# Designing an antibody Fv against a YbjN domain-containing protein

The target is a YbjN domain-containing protein from Croceibacterium atlanticum.

Target sequence: MLVKRLPIAAAMALAFAATPAMAQDGAECPAGLVCASEPQTVVDALERAGLEPELGTDDQGDPKIVGQHGNWTFNLFFYDCVDNADCKALQFEIAFNNDDGLNTLELANEWNRTKRFGQLSLGENDLLNFSYDVTAVGGLTQDNFADVADWWIVLLDGLSDFFMDHGA

Starting Fv, numbered sequentially along the heavy (H:) and light (L:) chains: VH: QVQLLESGAVLARPGTSVKISCKASGFTETRYSIHWVKQRPGQGLEWIGGNNVHRDSPMYDPKFQGRVTITADTSTSTVFMELSSLRSEDTAVYYCARYYRYTPDYWGQGTLVTVSS VL: DIQMTQSPSSLSASVGDRVTITCKASQDIYNELSWYQQKPEKAPKSLIYYASVLADGVPSRFSGSGSGTDYTLTISSLQPEDFATYYCLQTNNLPLTFGGGTKVEIK

Predicted starting complex, target first:
């Protein structure tokens, strides 16, 4: 003989309002941050830095920004993208042809061993690339990105002086 | 020795589909895209679309979206273009080209697709 | 979409002539302009990228210039092998767009 004892049911049932479940898409850009996942936040920050940004698309189909500093035009490439969106990293880049014969491995190594953040590399046809990579996972504060942009300006100005010191 | 090798010429009937290929070799870069360019007899060049080879993420000219599918097999460095619902104006040479950073720099030999009734 | 207007559509020239071909973009393309040469039944061949950078193996008689919306290809002294059709291409933004082409013919 088995007797199942039912507990006395408490009349205090709490009613819970069911809230709709919201699906979250990939990486979201928190309000007020500068995020590679939301290219317009990067455009706005570069505009505040006076770098004259123009949003476009690169050879991979990813976002790309073209900017200006003085008489130099530079690129900002977006990296670590998923389906050409939701990017997590940035690379500032500018390239120089070898019209004046200055583009050498020795020139690139001189910069690279004596300067921070930006790097020179010599590619095919002696094209000289200058790049500055920035991780942006989770977004950057406005002050942090402003410092990133200020470093790019310092790097370009320093690169110009460097070229002049080496016969430009 | 950068080489882009396209598949052979195709004769097709209207309303059918064709799938052509472009196999890339002879370089070590891994972050490039393969783009498809159409040229009708006696006409200029027209961009169709492309795909990055390392992650299979296609791009299309809106004029071709809906009839063209561009896919990539990253393990074989091969990009495919499939064109459906063929019409007589699809008769053309289709070139593939490698696009790395600045411009399409190396081109395949072209694939002639002929659509005839 | 960025429209590329290439002119002239054709021209006749003699060996030794200086030839100029122009492309005009509907908006600034920030020197992201390439030039291609195409001979009959052949694939296009890259001549110039970044408006002015010669592609590998291209003879120095070819040069590119321009900025903003206006770009020029110049052949300083036309050679017999230069009779071909020439195209510009903008790569600033998708969709990629070609100029209409310029056929350079023997006079």
């Amino acid at each position: 003989m088995l007797v199942k004892r039912l507990p006395i049911a408490a009349a205090m049932a709490l009613a819970f309002a069911a809230t709709p479940a919201m699906a979250q898409d990939g990486a979201e850009c928190p309000a007020g941050l500068v995020c590679a996942s939301e290219p317009q936040t990067v455009v706005d920050a570069l505009e505040r830095a006076g770098l004259e940004p123009e949003l476009g698309t690169d050879d991979q189909g990813d976002p790309k920004i073209v900017g200006q500093h003085g008489n130099w035009t530079f690129n900002l490439f977006f990296y670590d993208c998923v389906d050409n969106a939701d990017c997590k990293a940035l690379q500032f880049e500018i390239a120089f042809n070898n019209d004046d014969g200055l583009n050498t491995l020795e020139l690139a190594n001189e910069w690279n061993r004596t300067k921070r953040f930006g790097q020179l590399s010599l590619g095919e046809n002696d094209l000289l690339n200058f790049s500055y990579d920035v991780t942006a996972v989770g977004g950057l504060t406005q002050d942090n990105f402003a410092d990133v942009a200020d470093w790019w300006i310092v790097l370009l100005d320093g690169l110009s002086d460097f070229f002049m010191d080496h016969g430009a | 020795q950068v080489q882009l090798l396209e598949s052979g010429a195709v004769l097709a009937r209207p309303g059918t589909s064709v799938k052509i290929s472009c196999k890339a070799s002879g370089f070590t870069e891994t972050r490039y895209s393969i783009h498809w360019v159409k040229q009708r007899p006696g006409q200029g060049l027209e961009w169709i679309g492309g795909n990055n080879v390392h992650r299979d993420s296609p791009m299309y000219d809106p004029k071709f979206q809906g009839r063209v599918t561009i896919t990539a097999d990253t393990s074989t460095s091969t990009v495919f273009m499939e064109l459906s619902s063929l019409r007589s104006e699809d008769t053309a040479v289709y070139y593939c080209a490698r696009y790395y950073r600045y411009t399409p720099d190396y081109w395949g030999q072209g694939t002639l697709v002929t659509v005839s009734s | 979409d960025i429209q590329m207007t290439q002119s002239p559509s054709s021209l006749s020239a003699s060996v030794g002539d200086r030839v100029t071909i122009t492309c005009k973009a509907s908006q600034d393309i920030y020197n992201e302009l390439s030039w291609y040469q195409q001979k009959p039944e052949k694939a296009p061949k890259s001549l110039i990228y970044y408006a002015s950078v010669l592609a590998d193996g291209v003879p120095s008689r070819f040069s590119g210039s321009g900025s903003g919306t206006d770009y020029t290809l110049t052949i300083s002294s036309l050679q017999p092998e230069d009779f071909a059709t020439y195209y510009c291409l903008q790569t600033n933004n998708l969709p990629l767009t070609f100029g209409g082409g310029t056929k350079v013919e023997i006079k």

All structures and outcomes here are computed predictions, and none has been checked by experiment.

## Heavy-chain loops and the CDR-L3 edge

Step 1 combines H:p.Arg55Ser and H:p.Tyr102Leu. H:Arg55 in CDR-H2 forms a salt bridge with target Asp62, while H:Tyr102 in CDR-H3 hydrogen-bonds to target Glu93 and Asn129 and rests against Leu127. The modelled interface deteriorates sharply, with no reliable placement of the Fv. Losing either the charge or the hydroxyl-bearing ring could be responsible.

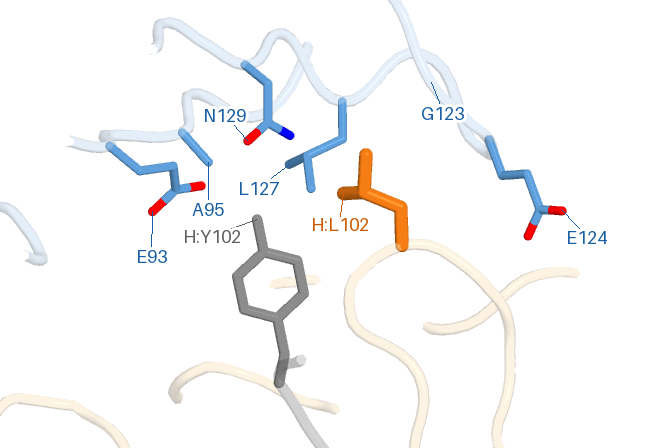
H:p.Tyr102Leu overlaid on the parent pose near target Glu93, Leu127 and Asn129, with the old side chain gray, the new one orange and target residues blue. Here and below, any dashes link polar atoms that lie close in one sampled model; a bond that most other predictions lack is treated as absent in the text.

Step 2 is H:p.Met59Ser, at a CDR-H2 residue lying against target Gln60 and Gly61. The result is a large deterioration of the modelled interface. Serine only grazes those residues, the pose shifts, and H:Asn52 loses its hydrogen bond to the target Gln60 backbone. Methionine's length probably helps seat the Fv here.

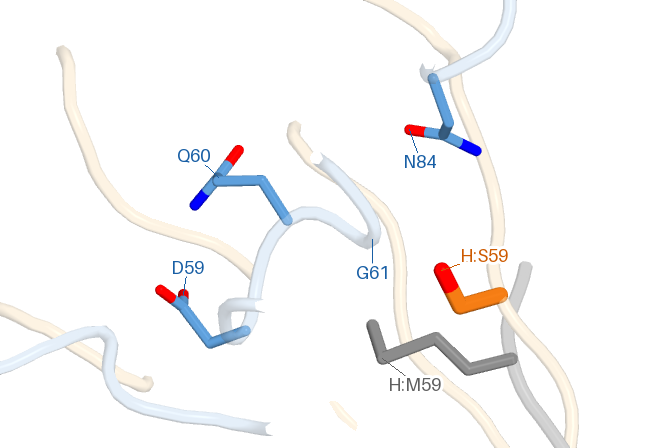
H:p.Met59Ser beside target Asp59, Gln60, Gly61 and Asn84.

Step 3 pairs H:p.Tyr99Asn with L:p.Asn93Leu. H:Tyr99 in CDR-H3 leans on target Asp59, and L:Asn93 in CDR-L3 touches target Gly56 and hydrogen-bonds to Thr57. The modelled interface deteriorates badly, and no dependable pose emerges. Leucine's side chain cannot hydrogen-bond and asparagine offers less surface than tyrosine, so either may contribute.

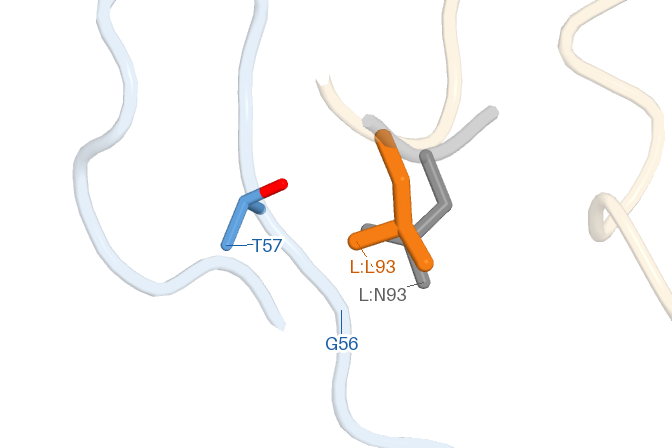
L:p.Asn93Leu beside target Gly56 and Thr57.

Step 4 tries H:p.Asn52Glu and L:p.Asp56Gly. H:Asn52 in CDR-H2 bonds to the target Gln60 backbone, and L:Asp56 in CDR-L2 contacts target Asn125. Against the parent sequence, the modelled interface deteriorates severely. The pose is uncertain. A new carboxylate near target Asp62 could be repelled, though the glycine's effect cannot be separated out.

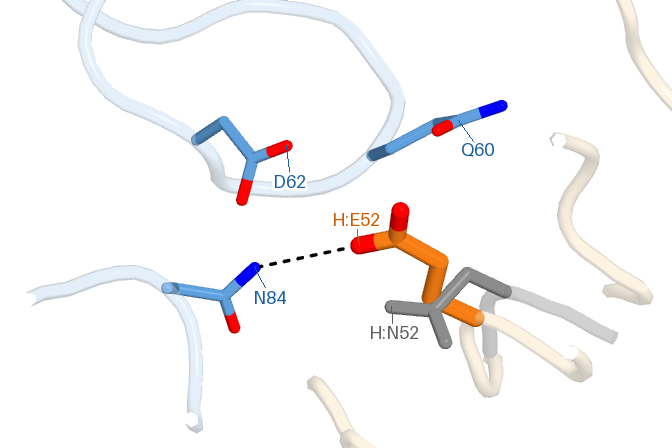
H:p.Asn52Glu near target Gln60, Asp62 and Asn84.

Step 5 makes H:p.Ser57Gly and H:p.Tyr100Phe. H:Ser57 in CDR-H2 hydrogen-bonds to target Asn84, whereas H:Tyr100 in CDR-H3 just brushes target Asp59. A steep deterioration of the modelled interface follows, leaving no trustworthy pose. Glycine removes a bonding hydroxyl and may loosen the loop, but it is not tested alone.

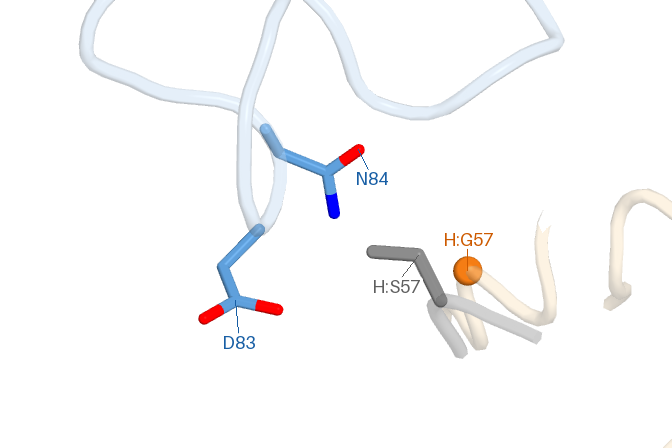
H:p.Ser57Gly beside target Asp83 and Asn84.

Step 6 brings H:p.Asn52Phe together with L:p.Thr91Gln. The asparagine bonds to the target Gln60 backbone, and the CDR-L3 threonine lightly touches target Lys64. The modelled interface deteriorates greatly, and the Fv finds no convincing position. Both replacements of H:Asn52 discard a small neutral amide, which may matter, although each comes with a second change.

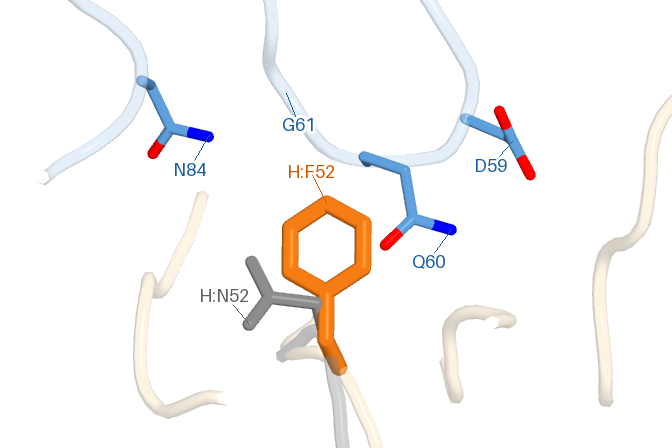
H:p.Asn52Phe overlaid on the parent pose near target Asp59, Gln60, Gly61 and Asn84.

## In and around CDR-L2

Step 7 is L:p.Tyr49Trp, at a framework position that scarcely reaches target Asn125 and Leu127. The modelled interface improves, and this variant becomes the parent sequence. Tryptophan packs against both residues, probably because its larger ring spans the gap. Heavy-chain contacts also rearrange, with H:Met59 gaining target Asp59 and H:Arg101 losing its bond to target Gln91.

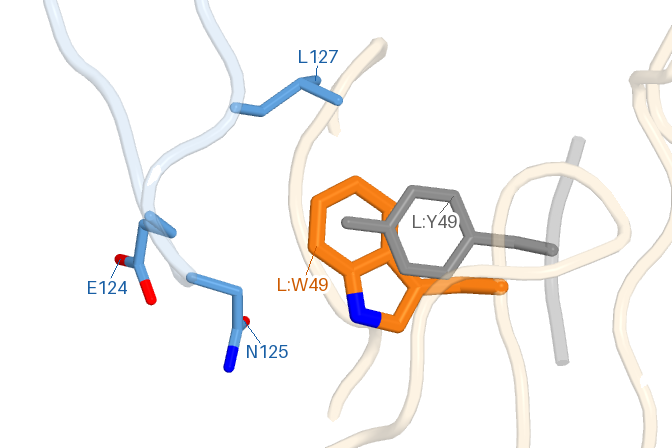
L:p.Tyr49Trp beside target Glu124, Asn125 and Leu127.

Step 8 combines H:p.Tyr100Phe and L:p.Tyr50His. H:Tyr100 makes only glancing contact with target Asp59 and Gln60, as does L:Tyr50 in CDR-L2 with target Ala95. Here the modelled interface improves, so both changes are carried forward. L:His50 hydrogen-bonds to target Asn97 through backbone and side chain and packs against Leu127, while H:Phe100 stays peripheral. Elsewhere, L:Asn92 gains a bond to target Lys64. The compact, polar histidine looks the likelier contributor, though it is not isolated. Phenylalanine's presence here also points suspicion at the glycine in step 5.

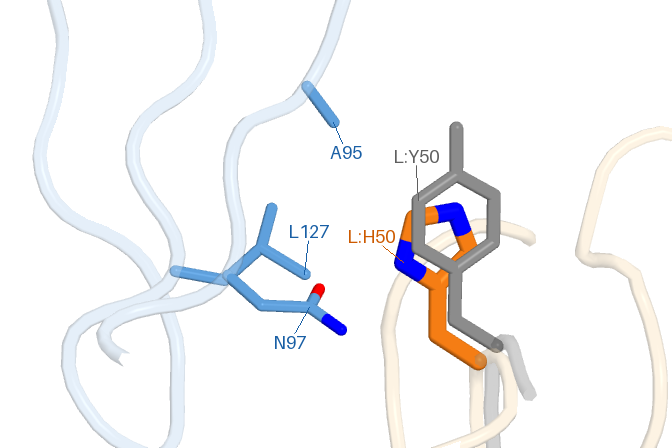
L:p.Tyr50His beside target Ala95, Asn97 and Leu127.

## CDR-L1 and CDR-H1

Step 9 is L:p.Glu32Tyr. This CDR-L1 glutamate forms a salt bridge with target Lys64 and a hydrogen bond with Asn75. The modelled interface deteriorates sharply, with no credible pose. A bulky neutral ring probably cannot stand in for the carboxylate facing that lysine.

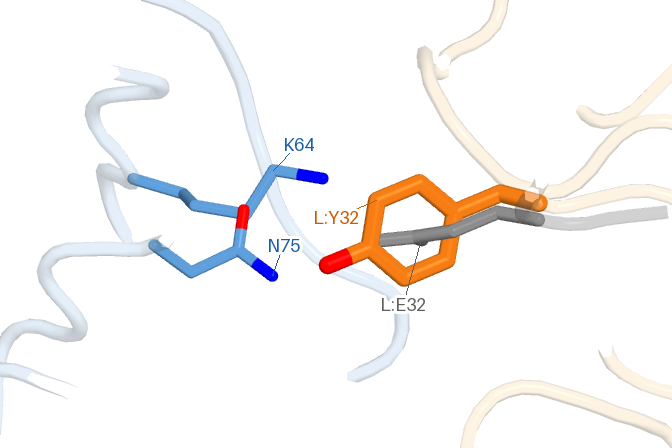
L:p.Glu32Tyr overlaid on the parent pose near target Lys64 and Asn75.

Step 10 joins H:p.Glu29Ser to L:p.Glu32Tyr. H:Glu29 in CDR-H1 sits near the like-charged target Glu124, and L:Glu32 engages target Lys64 and Asn75. Once more the modelled interface deteriorates heavily. The Fv adopts another pose in which neither new residue holds a consistent contact. Any relief from repulsion apparently cannot offset the tyrosine.

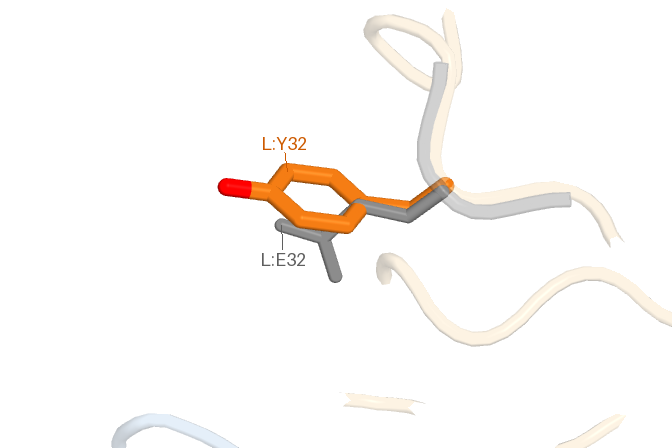
L:p.Glu32Tyr in superimposed models, with no target residue close enough to draw.

## CDR-H3, CDR-H2 and the light-chain rim

Step 11 tries H:p.Tyr99Pro and L:p.Ser52Lys. H:Tyr99 now only skims target Asp59, while L:Ser52 in CDR-L2 hydrogen-bonds to target Asn97. The deterioration of the modelled interface is large, and the pose is unresolved. Proline may distort CDR-H3, or lysine may be too long to keep the serine's bond.

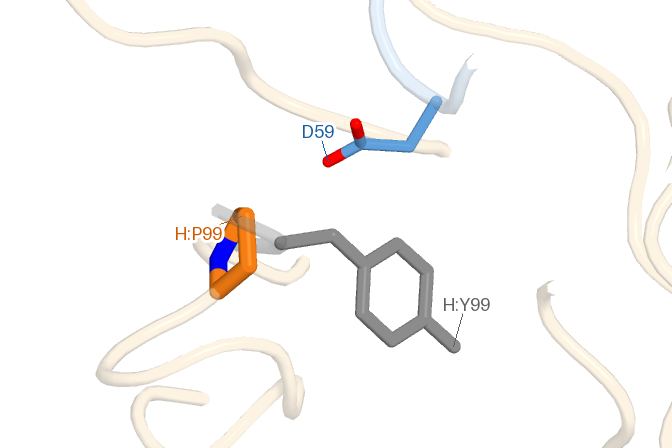
H:p.Tyr99Pro overlaid on the parent pose near target Asp59.

Step 12 is H:p.Pro58His, at a CDR-H2 residue in faint contact with target Asn84. The modelled interface deteriorates markedly. Histidine finds no lasting partner, and H:Asn52 and H:Arg55 both lose bonds to the target Gln60 backbone. Proline may therefore hold the loop in shape for its neighbors.

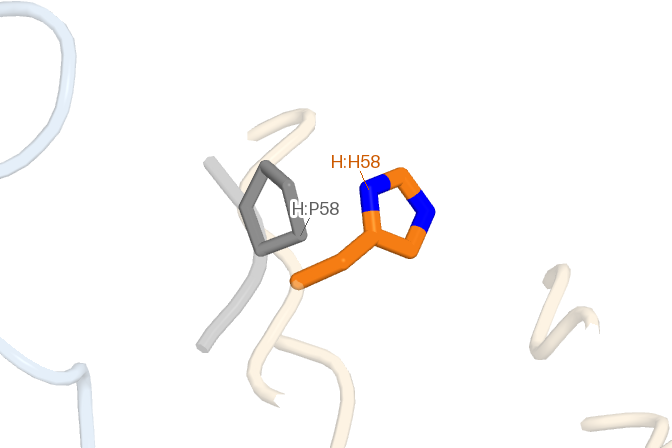
H:p.Pro58His, with no target residue close enough to draw.

Step 13 is H:p.Arg55Gln. In the parent sequence, this arginine pairs with target Asp62 and hydrogen-bonds to Asn84 and the backbones of Gln60 and Cys81. With glutamine, the modelled interface deteriorates drastically. The Fv docks differently, placing H:Gln55 against target Thr73, Ile94 and Phe96. As with step 1, this suggests the site needs arginine's charge and reach.

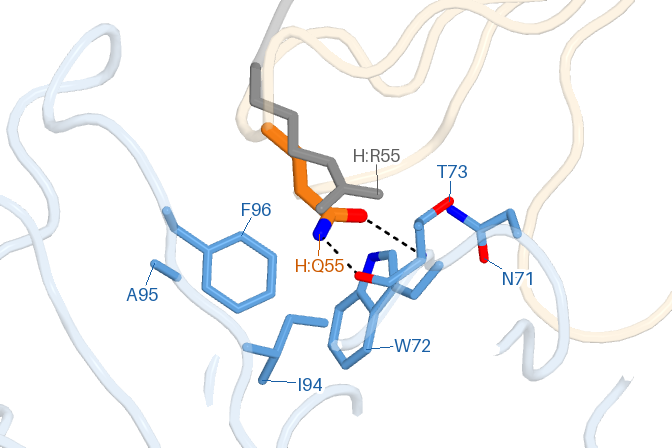
H:p.Arg55Gln in superimposed models near target Thr73, Ile94 and Phe96.

Step 14 makes H:p.Tyr99His and H:p.Phe100Glu. Both old rings barely reach target Asp59, and H:Phe100 also grazes Gln60. The modelled interface improves, and the pair enters the parent sequence. H:His99 packs against and hydrogen-bonds to target Asp59, while H:Glu100 bonds to Gln60, although H:Ser33 loses contacts with that loop. Polar groups that reach these exposed side chains seem to suit the site, but the credit cannot be divided.

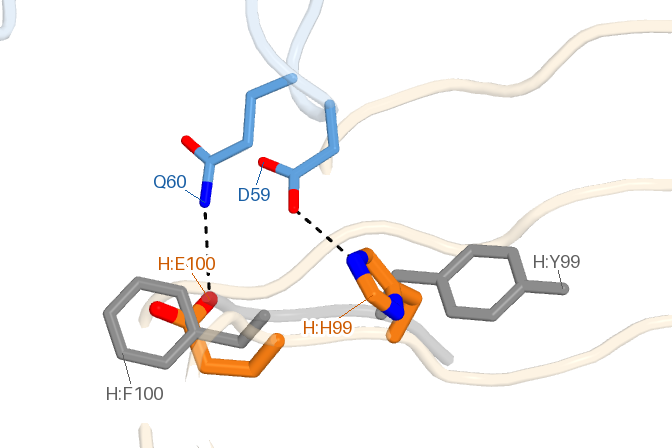
H:p.Tyr99His and H:p.Phe100Glu beside target Asp59 and Gln60.

Step 15 is L:p.Asn93Gly, replacing a side chain bonded to the target Thr57 backbone. The modelled interface deteriorates, so asparagine stays. Glycine only brushes target Thr57 and Asp58, and H:Tyr102 loses a bond to target Asn75. The missing amide is a plausible cause, consistent with step 3.

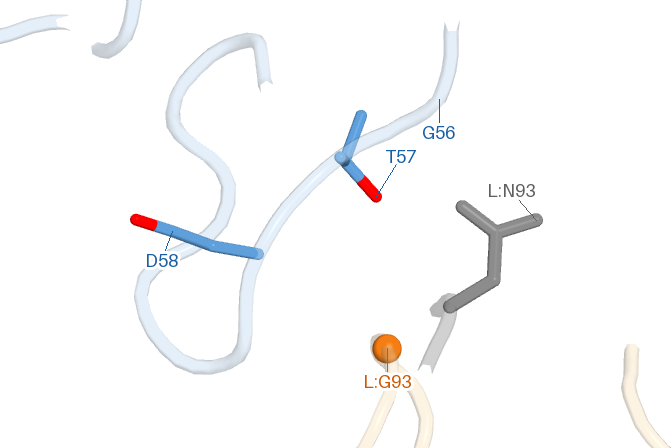
L:p.Asn93Gly beside target Gly56, Thr57 and Asp58.

## What the predictions favor

The best design comes from step 14 and carries L:p.Tyr49Trp, L:p.Tyr50His, H:p.Tyr99His and H:p.Tyr100Glu. Its modelled interface is confidently predicted and greatly improved over the start.

Final sequence: VH: QVQLLESGAVLARPGTSVKISCKASGFTETRYSIHWVKQRPGQGLEWIGGNNVHRDSPMYDPKFQGRVTITADTSTSTVFMELSSLRSEDTAVYYCARHERYTPDYWGQGTLVTVSS VL: DIQMTQSPSSLSASVGDRVTITCKASQDIYNELSWYQQKPEKAPKSLIWHASVLADGVPSRFSGSGSGTDYTLTISSLQPEDFATYYCLQTNNLPLTFGGGTKVEIK

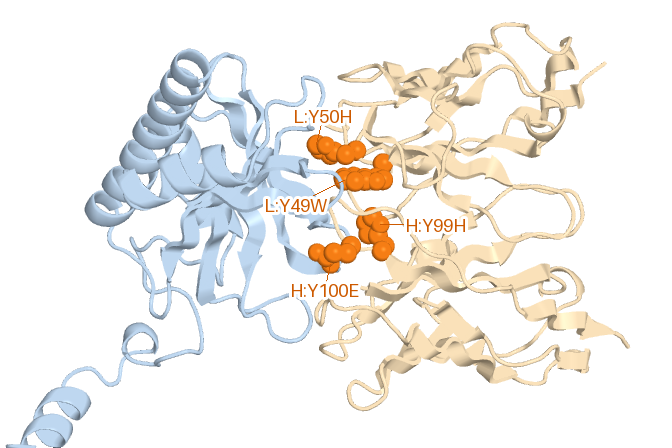
The final complex, with the target pale blue, the binder pale orange and side chains that differ from the start as orange spheres.

Around target Asp59, Gln60 and Asp62, the predictions favor well-placed polar partners: H:Asn52, H:His99, H:Glu100, and the salt-bridging H:Arg55 and H:Arg101. H:Met59 adds packing, and H:Pro58 probably supports the loop.

Around target Asn97, Asn125 and Leu127, they favor rings that both fill space and offer polar groups, namely L:Trp49, L:His50 and H:Tyr102, with the small L:Ser52 alongside. Target Thr57 suits the amide of L:Asn93. Near target Lys64, keeping L:Glu32 is favored over tyrosine, although L:Asn92 supplies the main contact there in the final model.

The predictions argue against shortening H:Met59, neutralizing H:Arg55, replacing H:Pro58 or stripping the L:Asn93 side chain. The gains come where weakly touching aromatics give way to residues that reach the target, while established salt bridges and hydrogen bonds are generally best left alone.